The target is a transposase from Pseudomonadota, possibly a single domain of it: MARPLRFEFAGALYHVTSRGDGREDIFCAVGDRRVFIDVLAGVWGRFNWIIHAYCLMTNHYHLLVEIPDGNLSKGMRELNGVYTQRFNRVYQRVGHVFQGR

The starting binder is a nanobody, numbered sequentially along its chain: DVQLVESGGGLVQAGGSLGLSCAASGTSSNFVSMGWYRQAPGKQREMVATSVIITGIRYADSAKGRFTISRDNAKNTVYLQMNSLKPEDTAVYYCNYIKLKSPFEAERYWGQGTQVTVSS

Predicted structure:
């Protein structure tokens, strides 16, 4: 769940949360968090995101992020989408990994 | 409690340079981010430059190649060297520090602002 929605103000800090669909684990093996961070690094580079902090839980993650270019939705789609593709491939799953998509 | 003290603002002609500094007092370190923001009259406050543990140094497109952020961790001080200044750089410049209280409870501290005015 993405919060808050303050796209118009420079310096606004967004606390973004994404949770596993049905509260399922999104990080199952130790390498999964590393994969997520690699995907996130690609996203923050492409979308000019400033990641002030992150916390990777078992079935959800938190980002404390600043979005100078107003592209939170696009970046979140790529982040969760790319990680979902990897997760589904590794664990032979189909469908959504994250709630609300 | 954290107090931020900014200095270095002023009036400068286009093409000139200014150095801003901001020092934190009254606390230990643990700042995950130090940065500079600005607000021109009638505009929203915007990021200019940030130094963040996770993502490193970032600049707004308008600042790239002209501005340099640096910091002295021993003094809890962040700097902004501004070169090749343009009239559109005229704004109140604010420093900003972010400290984590818990996994995702953060405190954001702002300085009082320092005026930078660039005449043509």
């Amino acid at each position: 769940m993405a919060r808050p929605l303050r796209f118009e103000f420079a310096g606004a800090l967004y606390h973004v949360t994404s949770r596993g669909d049905g509260r399922e684990d999104i990080f199952c093996a130790v390498g999964d968090r590393r994969v997520f961070i690699d995907v996130l690094a690609g996203v923050w580079g492409r979308f000019n995101w400033i990641i002030h902090a992150y916390c990777l839980m078992t079935n959800h993650y938190h980002l404390l992020v600043e979005i100078p270019d107003g592209n939170l939705s696009k970046g979140m789609r790529e982040l969760n989408g790319v990680y979902t593709q990897r997760f589904n491939r590794v664990y032979q799953r189909v469908g959504h990994v994250f709630q609300g998509r | 409690d954290v107090q931020l003290v900014e200095s270095g603002g002023g009036l400068v002609q286009a093409g000139g340079s200014l150095g801003l500094s901001c020092a934190a007092s009254g606390t230990s370190s643990n700042f995950v981010s130090m940065g500079w923001y600005r607000q021109a009259p009638g505009k929203q406050r915007e990021m200019v430059a940030t130094s963040v543990i996770i993502t490193g140094i970032r600049y707004a497109d308008s600042a790239k190649g002209r501005f340099t952020i640096s910091r002295d961790n021993a003094k809890n001080t962040v700097y902004l060297q501004m070169n090749s200044l343009k009239p559109e750089d005229t704004a109140v410049y604010y420093c900003n520090y972010i400290k984590l209280k818990s996994p995702f409870e953060a405190e954001r501290y702002w300085g009082q602002g320092t005026q930078v005015t660039v005449s043509s």

All structures and binding effects described here are computed predictions, not measurements.

## Variant 1: positions 33 and 58

What does S33→Y + R58→W do to the starting design, our first baseline? Binder S33, in CDR1, hydrogen-bonds to target H52, and binder R58, in CDR2, rests against target I50.

Predicted binding is far weaker, so both changes are dropped. The calculation cannot place this binder with confidence. Large rings may crowd the interface, but either change could be responsible.

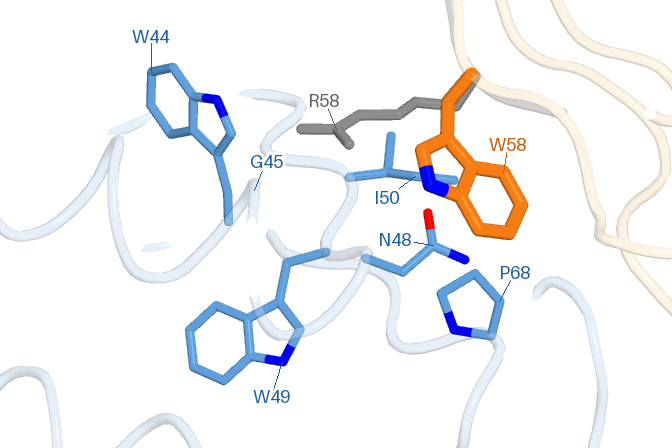
R58→W near target W44, N48, W49 and I50, with the variant laid onto the earlier pose, the old side chain gray, the new one orange and target residues blue. Throughout, dashed lines are the polar contacts of just the one model drawn; the text goes by what most predictions agree on, which may be fewer bonds.

## Variant 2: positions 33 and 104

How does S33→Y + F104→P fare? The serine is again the partner of target H52, while binder F104, in CDR3, lies against target H62.

The calculation strongly disfavors the pair, and the baseline stays. No reliable pose emerges. Tyrosine at 33 is a shared suspect, though proline also removes an aromatic surface and restricts the loop's backbone.

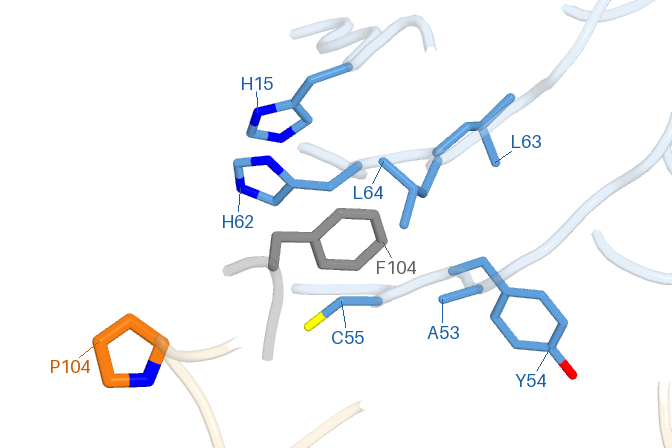
F104→P near target H15, C55 and H62, with the variant laid onto the earlier pose.

## Variant 3: positions 54 and 104

Is there room for I54→W + F104→W? Binder I54, in CDR2, nestles among target W44, I51, A53 and Y54, and binder F104 meets target H62.

Predicted binding is about the same, and neither change is kept. Binder W54 retains only target A53, while W104 touches target H15 as well as H62. Binder T55 also gains a hydrogen bond to the backbone of target I51. Gains and losses may cancel.

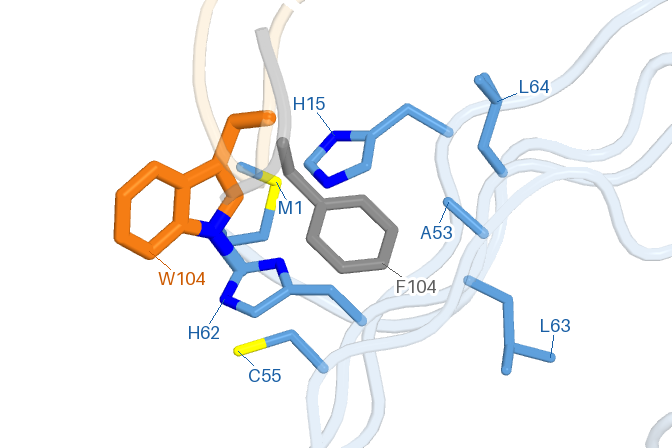
F104→W beside target H15, A53 and H62.

## Variant 4: positions 54 and 98

What about I54→Y + I98→H? Binder I54 covers the patch around target W44 and I51, and binder I98, in CDR3, leans on target H52.

This is a much poorer predicted binder and is set aside. Its position on the target is uncertain. Both changes replace a branched hydrocarbon with a more polar ring, which may fit these surfaces badly.

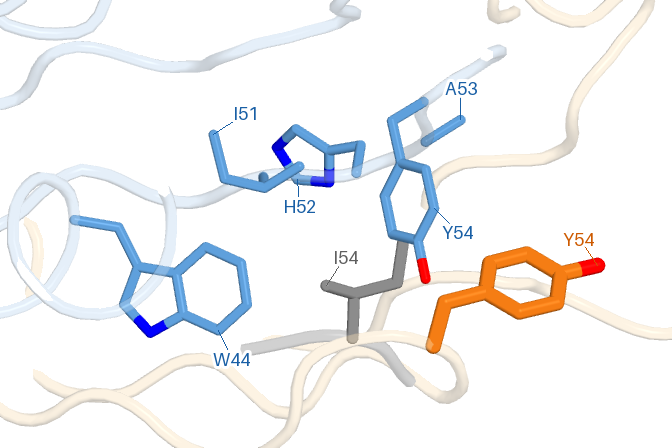
I54→Y with target W44, I51, H52, A53 and Y54.

## Variant 5: positions 33 and 108

What follows from S33→P + R108→Y? Binder S33 hydrogen-bonds to target H52, and binder R108, in CDR3, forms a salt bridge with target E66.

The pair is expected to hurt badly, leaving the baseline in place. There is no dependable pose to inspect. Tyrosine cannot supply the charge for a salt bridge, and proline may distort the backbone, so both are plausible causes.

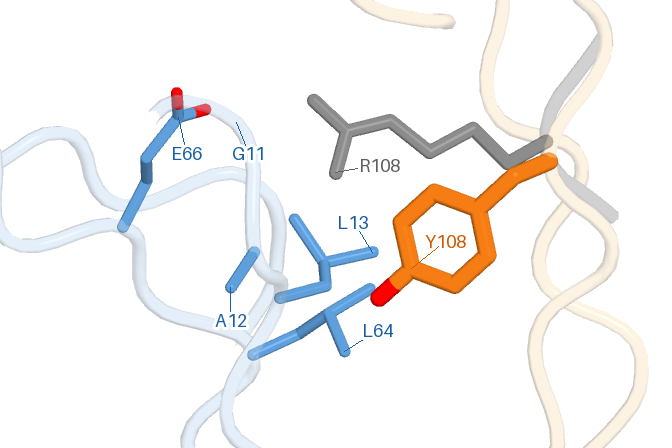
R108→Y near target G11, L13 and E66, with the variant laid onto the earlier pose.

## Variant 6: positions 33 and 59

How does the complex respond to S33→H + Y59→F? Binder S33 touches target H52, whereas binder Y59, in CDR2, has no consistent target contact.

Predicted binding is stronger, and this variant becomes the baseline. Binder H33 keeps the hydrogen bond and packing with target H52. The backbone of binder F59 now hydrogen-bonds to target N48, and binder T55 bonds to the backbone of target I51. CDR2 may be seated better, although the credit cannot be divided between the changes.

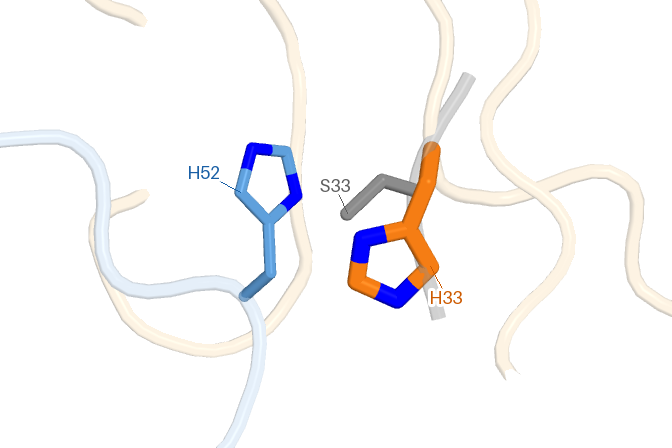
S33→H beside target H52.

## Variant 7: positions 55 and 104

What comes of T55→S + F104→M? Binder T55 touches target W44, I50 and I51 and bonds to the I51 backbone. Binder F104 now sits against target H15 and H62.

The calculation favors the pair, and both changes are carried forward. Binder S55 preserves the backbone hydrogen bond, while M104 spreads across target H15, A53, Y54, H62, L63 and L64. Flexible methionine may follow these strands more closely than a rigid ring, though the serine could also contribute.

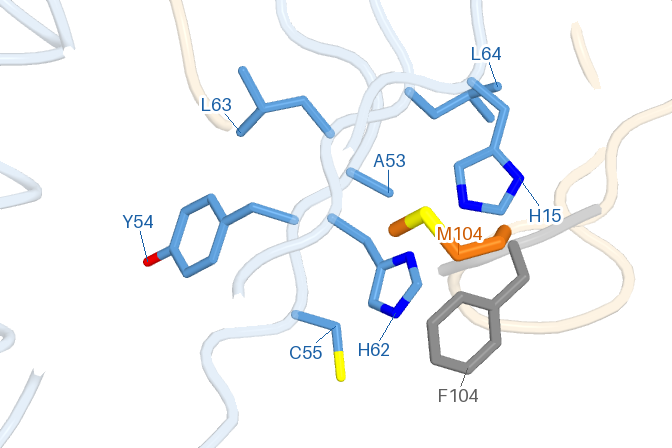
F104→M among target H15, A53, Y54, H62, L63 and L64.

## Variant 8: positions 33 and 52

What happens when side chains shrink, as in H33→A + V52→A? Binder H33 hydrogen-bonds to target H52, and binder V52, in CDR2, contacts target I50.

The result is a better predicted binder and the new baseline. Both alanines only graze the target. Binder V32 now meets target H52 and binder L100 reaches target A53, while M104 loses target L63 and L64. Trimming may let neighboring residues settle, and the hydrogen bond from position 33 appears dispensable.

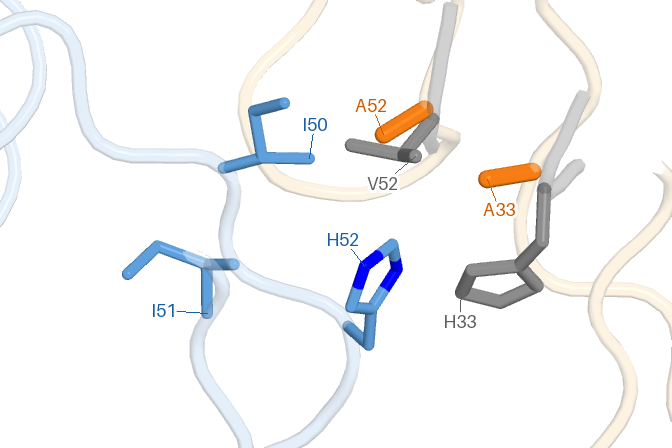
H33→A + V52→A near target I50, I51 and H52.

## Variant 9: positions 32 and 98

Does V32→L + I98→V make a difference? Binder V32, in CDR1, and binder I98 both rest on target H52.

The calculation finds little difference, so the baseline stands. Both replacements still touch target H52, suggesting that this spot accepts modest shifts in the size of its nonpolar partners.

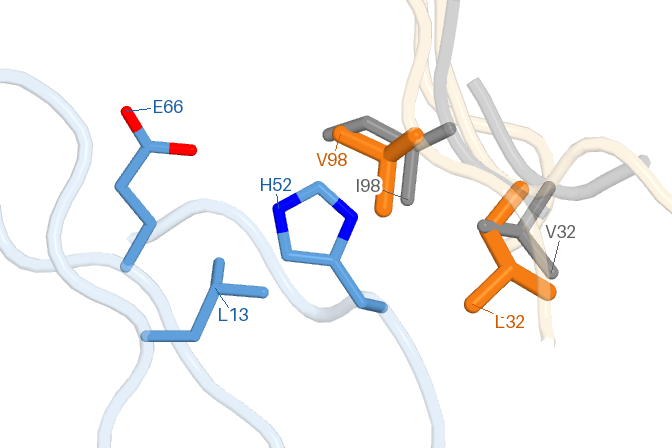
V32→L + I98→V with target L13, H52 and E66.

## Variant 10: positions 54 and 104

How do the polar residues of I54→T + M104→N fare? Binder I54 contacts target W44, I51, A53 and Y54, and binder M104 covers target H15, A53, Y54 and H62.

They are predicted to destabilize the complex greatly and are discarded. The binder shifts on the target. Its T54 hydrogen-bonds to the backbone of target Y54 but loses the old packing, and its N104 keeps only target H15. New hydrogen bonds probably cannot repay the lost nonpolar contact.

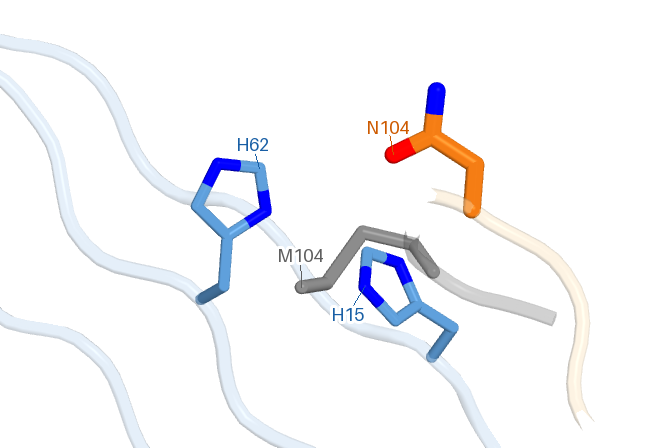
M104→N near target H15 and H62, with the old binder laid onto the new pose.

## Variant 11: positions 54 and 55

What is the effect of I54→M + S55→A? Both original residues touch target W44 and I51, and binder S55 also hydrogen-bonds to the I51 backbone.

Predicted binding is much weaker, and the baseline is retained. The pose moves, leaving binder M54 on target A53 and Y54, and binder A55 on target I51 and H52. Neither reaches target W44, and alanine has no hydroxyl for the hydrogen bond. Either loss could loosen CDR2.

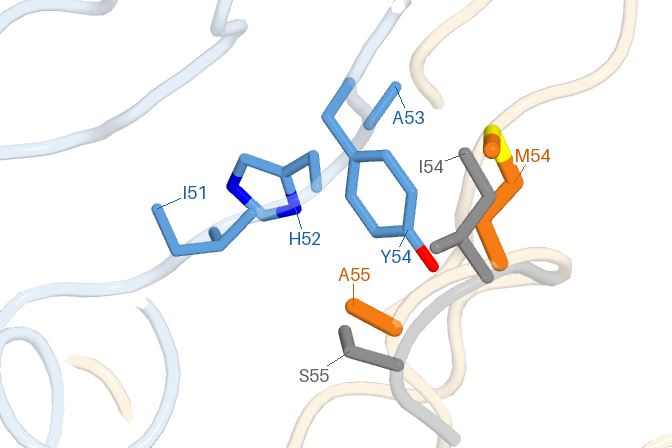
I54→M + S55→A near target I51, H52, A53 and Y54, with the old binder laid onto the new pose.

## Variant 12: positions 58 and 98

Where does R58→S + I98→Y lead? Binder R58 now bonds to the backbone of target W44 and lies along target N48, W49 and I50. Binder I98 touches target H52.

Predicted binding hardly moves, and the changes are not adopted. Binder S58 hydrogen-bonds to target N48 and still touches I50, perhaps making up for the arginine. Binder Y98 stays on target H52, so a ring can be accommodated there.

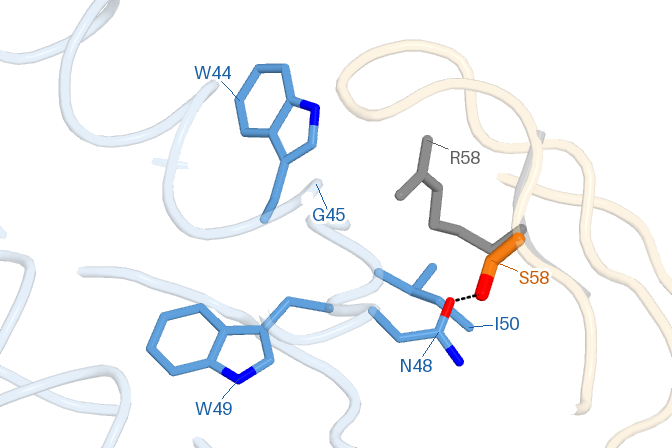
R58→S beside target W44, N48, W49 and I50.

## Variant 13: positions 50 and 106

What does the added bulk of T50→Y + A106→I bring? Binder T50, in CDR2, contacts target I50, while binder A106, in CDR3, just brushes target L13 and L64.

The variant is heavily disfavored by the calculation and is dropped. Binder Y50 keeps target I50, and binder I106 packs against both leucines. However, binder L100 and M104 lose target A53, and R108 loses its bond to the target G11 backbone. The extra volume may displace CDR3.

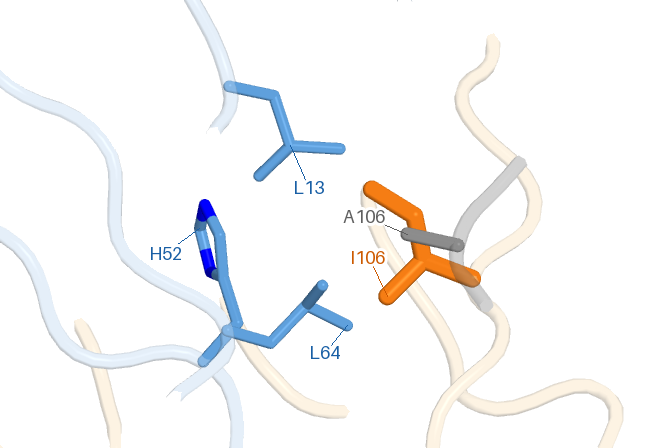
A106→I with target L13, H52 and L64.

## Variant 14: positions 33 and 104

How does A33→S + M104→L compare? Binder A33 scarcely reaches target H52, and binder M104 covers target H15, A53, Y54 and H62.

It is expected neither to help nor to hurt, so the baseline remains. Binder S33 restores the hydrogen bond to target H52, and L104 keeps methionine's partners while adding target C55. Leucine seems an adequate substitute, and the bond again appears optional.

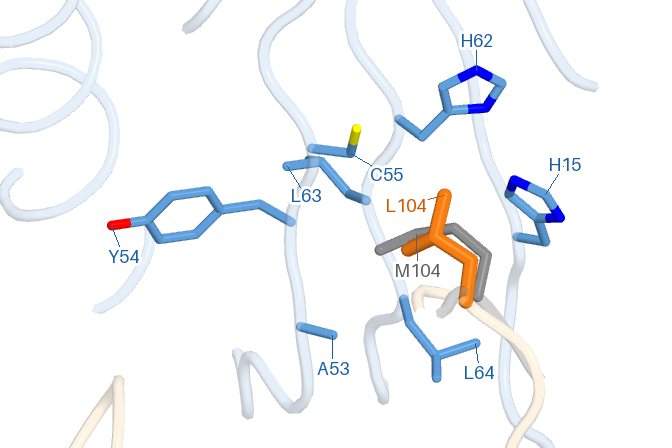
M104→L among target H15, A53, Y54, C55 and H62.

## Variant 15: positions 53 and 99

Does I53→V + K99→E matter? Neither binder I53, in CDR2, nor binder K99, in CDR3, touches the target consistently.

Predicted binding is essentially unchanged, and the baseline is kept. The new residues also make no lasting contact, which probably explains why even a charge reversal is tolerated. Binder M104 picks up target C55, L63 and L64 without evident benefit.

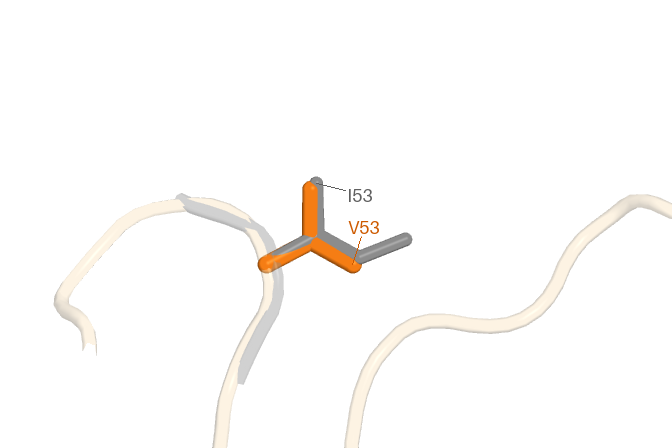
I53→V, with no target residue close enough to be drawn.

## Variant 16: positions 54 and 108

What happens with I54→W + R108→W? Binder I54 sits among target W44, I51, A53 and Y54. Binder R108 pairs with target E66 and hydrogen-bonds to the target G11 backbone.

This is a far poorer predicted binder, and it is not kept. Binder W54 touches only target I51 and Y54. Binder W108 spreads over target R6, F9, L13, H52 and E66 but forms neither of arginine's polar bonds. Since I54→W was tolerated in variant 3, losing the arginine is the likelier cause, although the baseline and accompanying change differed.

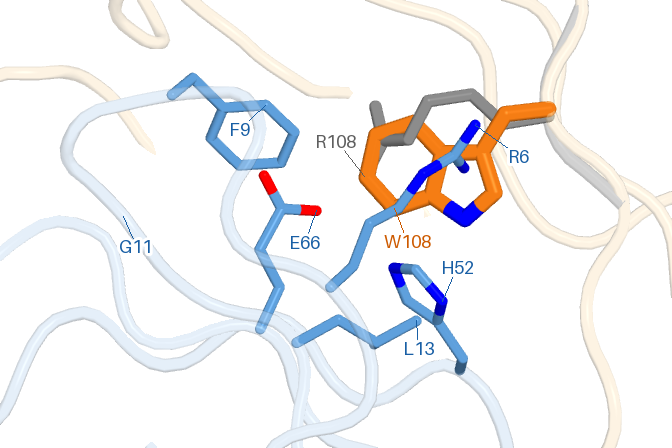
R108→W among target R6, F9, G11, L13, H52 and E66.

## What the target favors

The best design overall is variant 8, a far better predicted binder than the start, with a confidently modelled interface. It carries S33→A + V52→A + T55→S + Y59→F + F104→M.

Its sequence is: DVQLVESGGGLVQAGGSLGLSCAASGTSSNFVAMGWYRQAPGKQREMVATSAIISGIRFADSAKGRFTISRDNAKNTVYLQMNSLKPEDTAVYYCNYIKLKSPMEAERYWGQGTQVTVSS

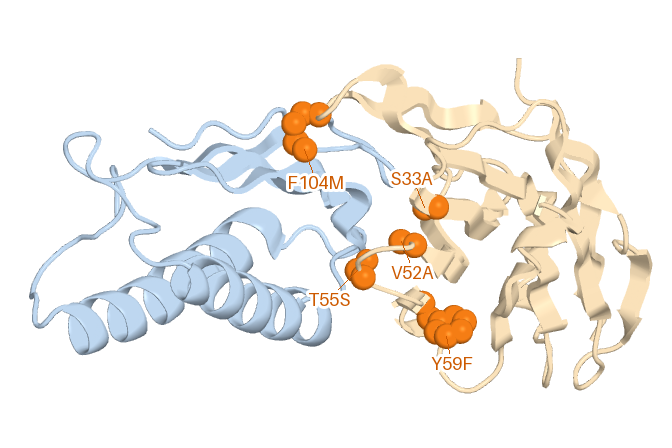
The final complex, with the target pale blue, the binder pale orange and side chains that differ from the start as orange spheres.

Because every variant paired its changes, preferences at single positions remain inferences. In CDR2, the predictions favor isoleucine at binder position 54, against target W44, I51, A53 and Y54, and a small hydroxyl side chain at 55 to bond with the target I51 backbone. The backbone of binder F59 holds target N48, and position 58 accepts arginine or serine.

In CDR3, they favor methionine or leucine at 104, across target H15, A53, Y54 and H62, and arginine at 108 to pair with target E66, which framework Y37 also hydrogen-bonds. Around target H52, nonpolar contact from binder positions 32 and 98 appears sufficient, with small residues at 33 and 52.

The calculation disfavors variants that put tyrosine or proline at binder position 33, an aromatic ring at 108, small polar residues at 54 and 104 together, or added bulk at 50 and 106 together. It also argues against changing I54 while removing the hydroxyl at 55.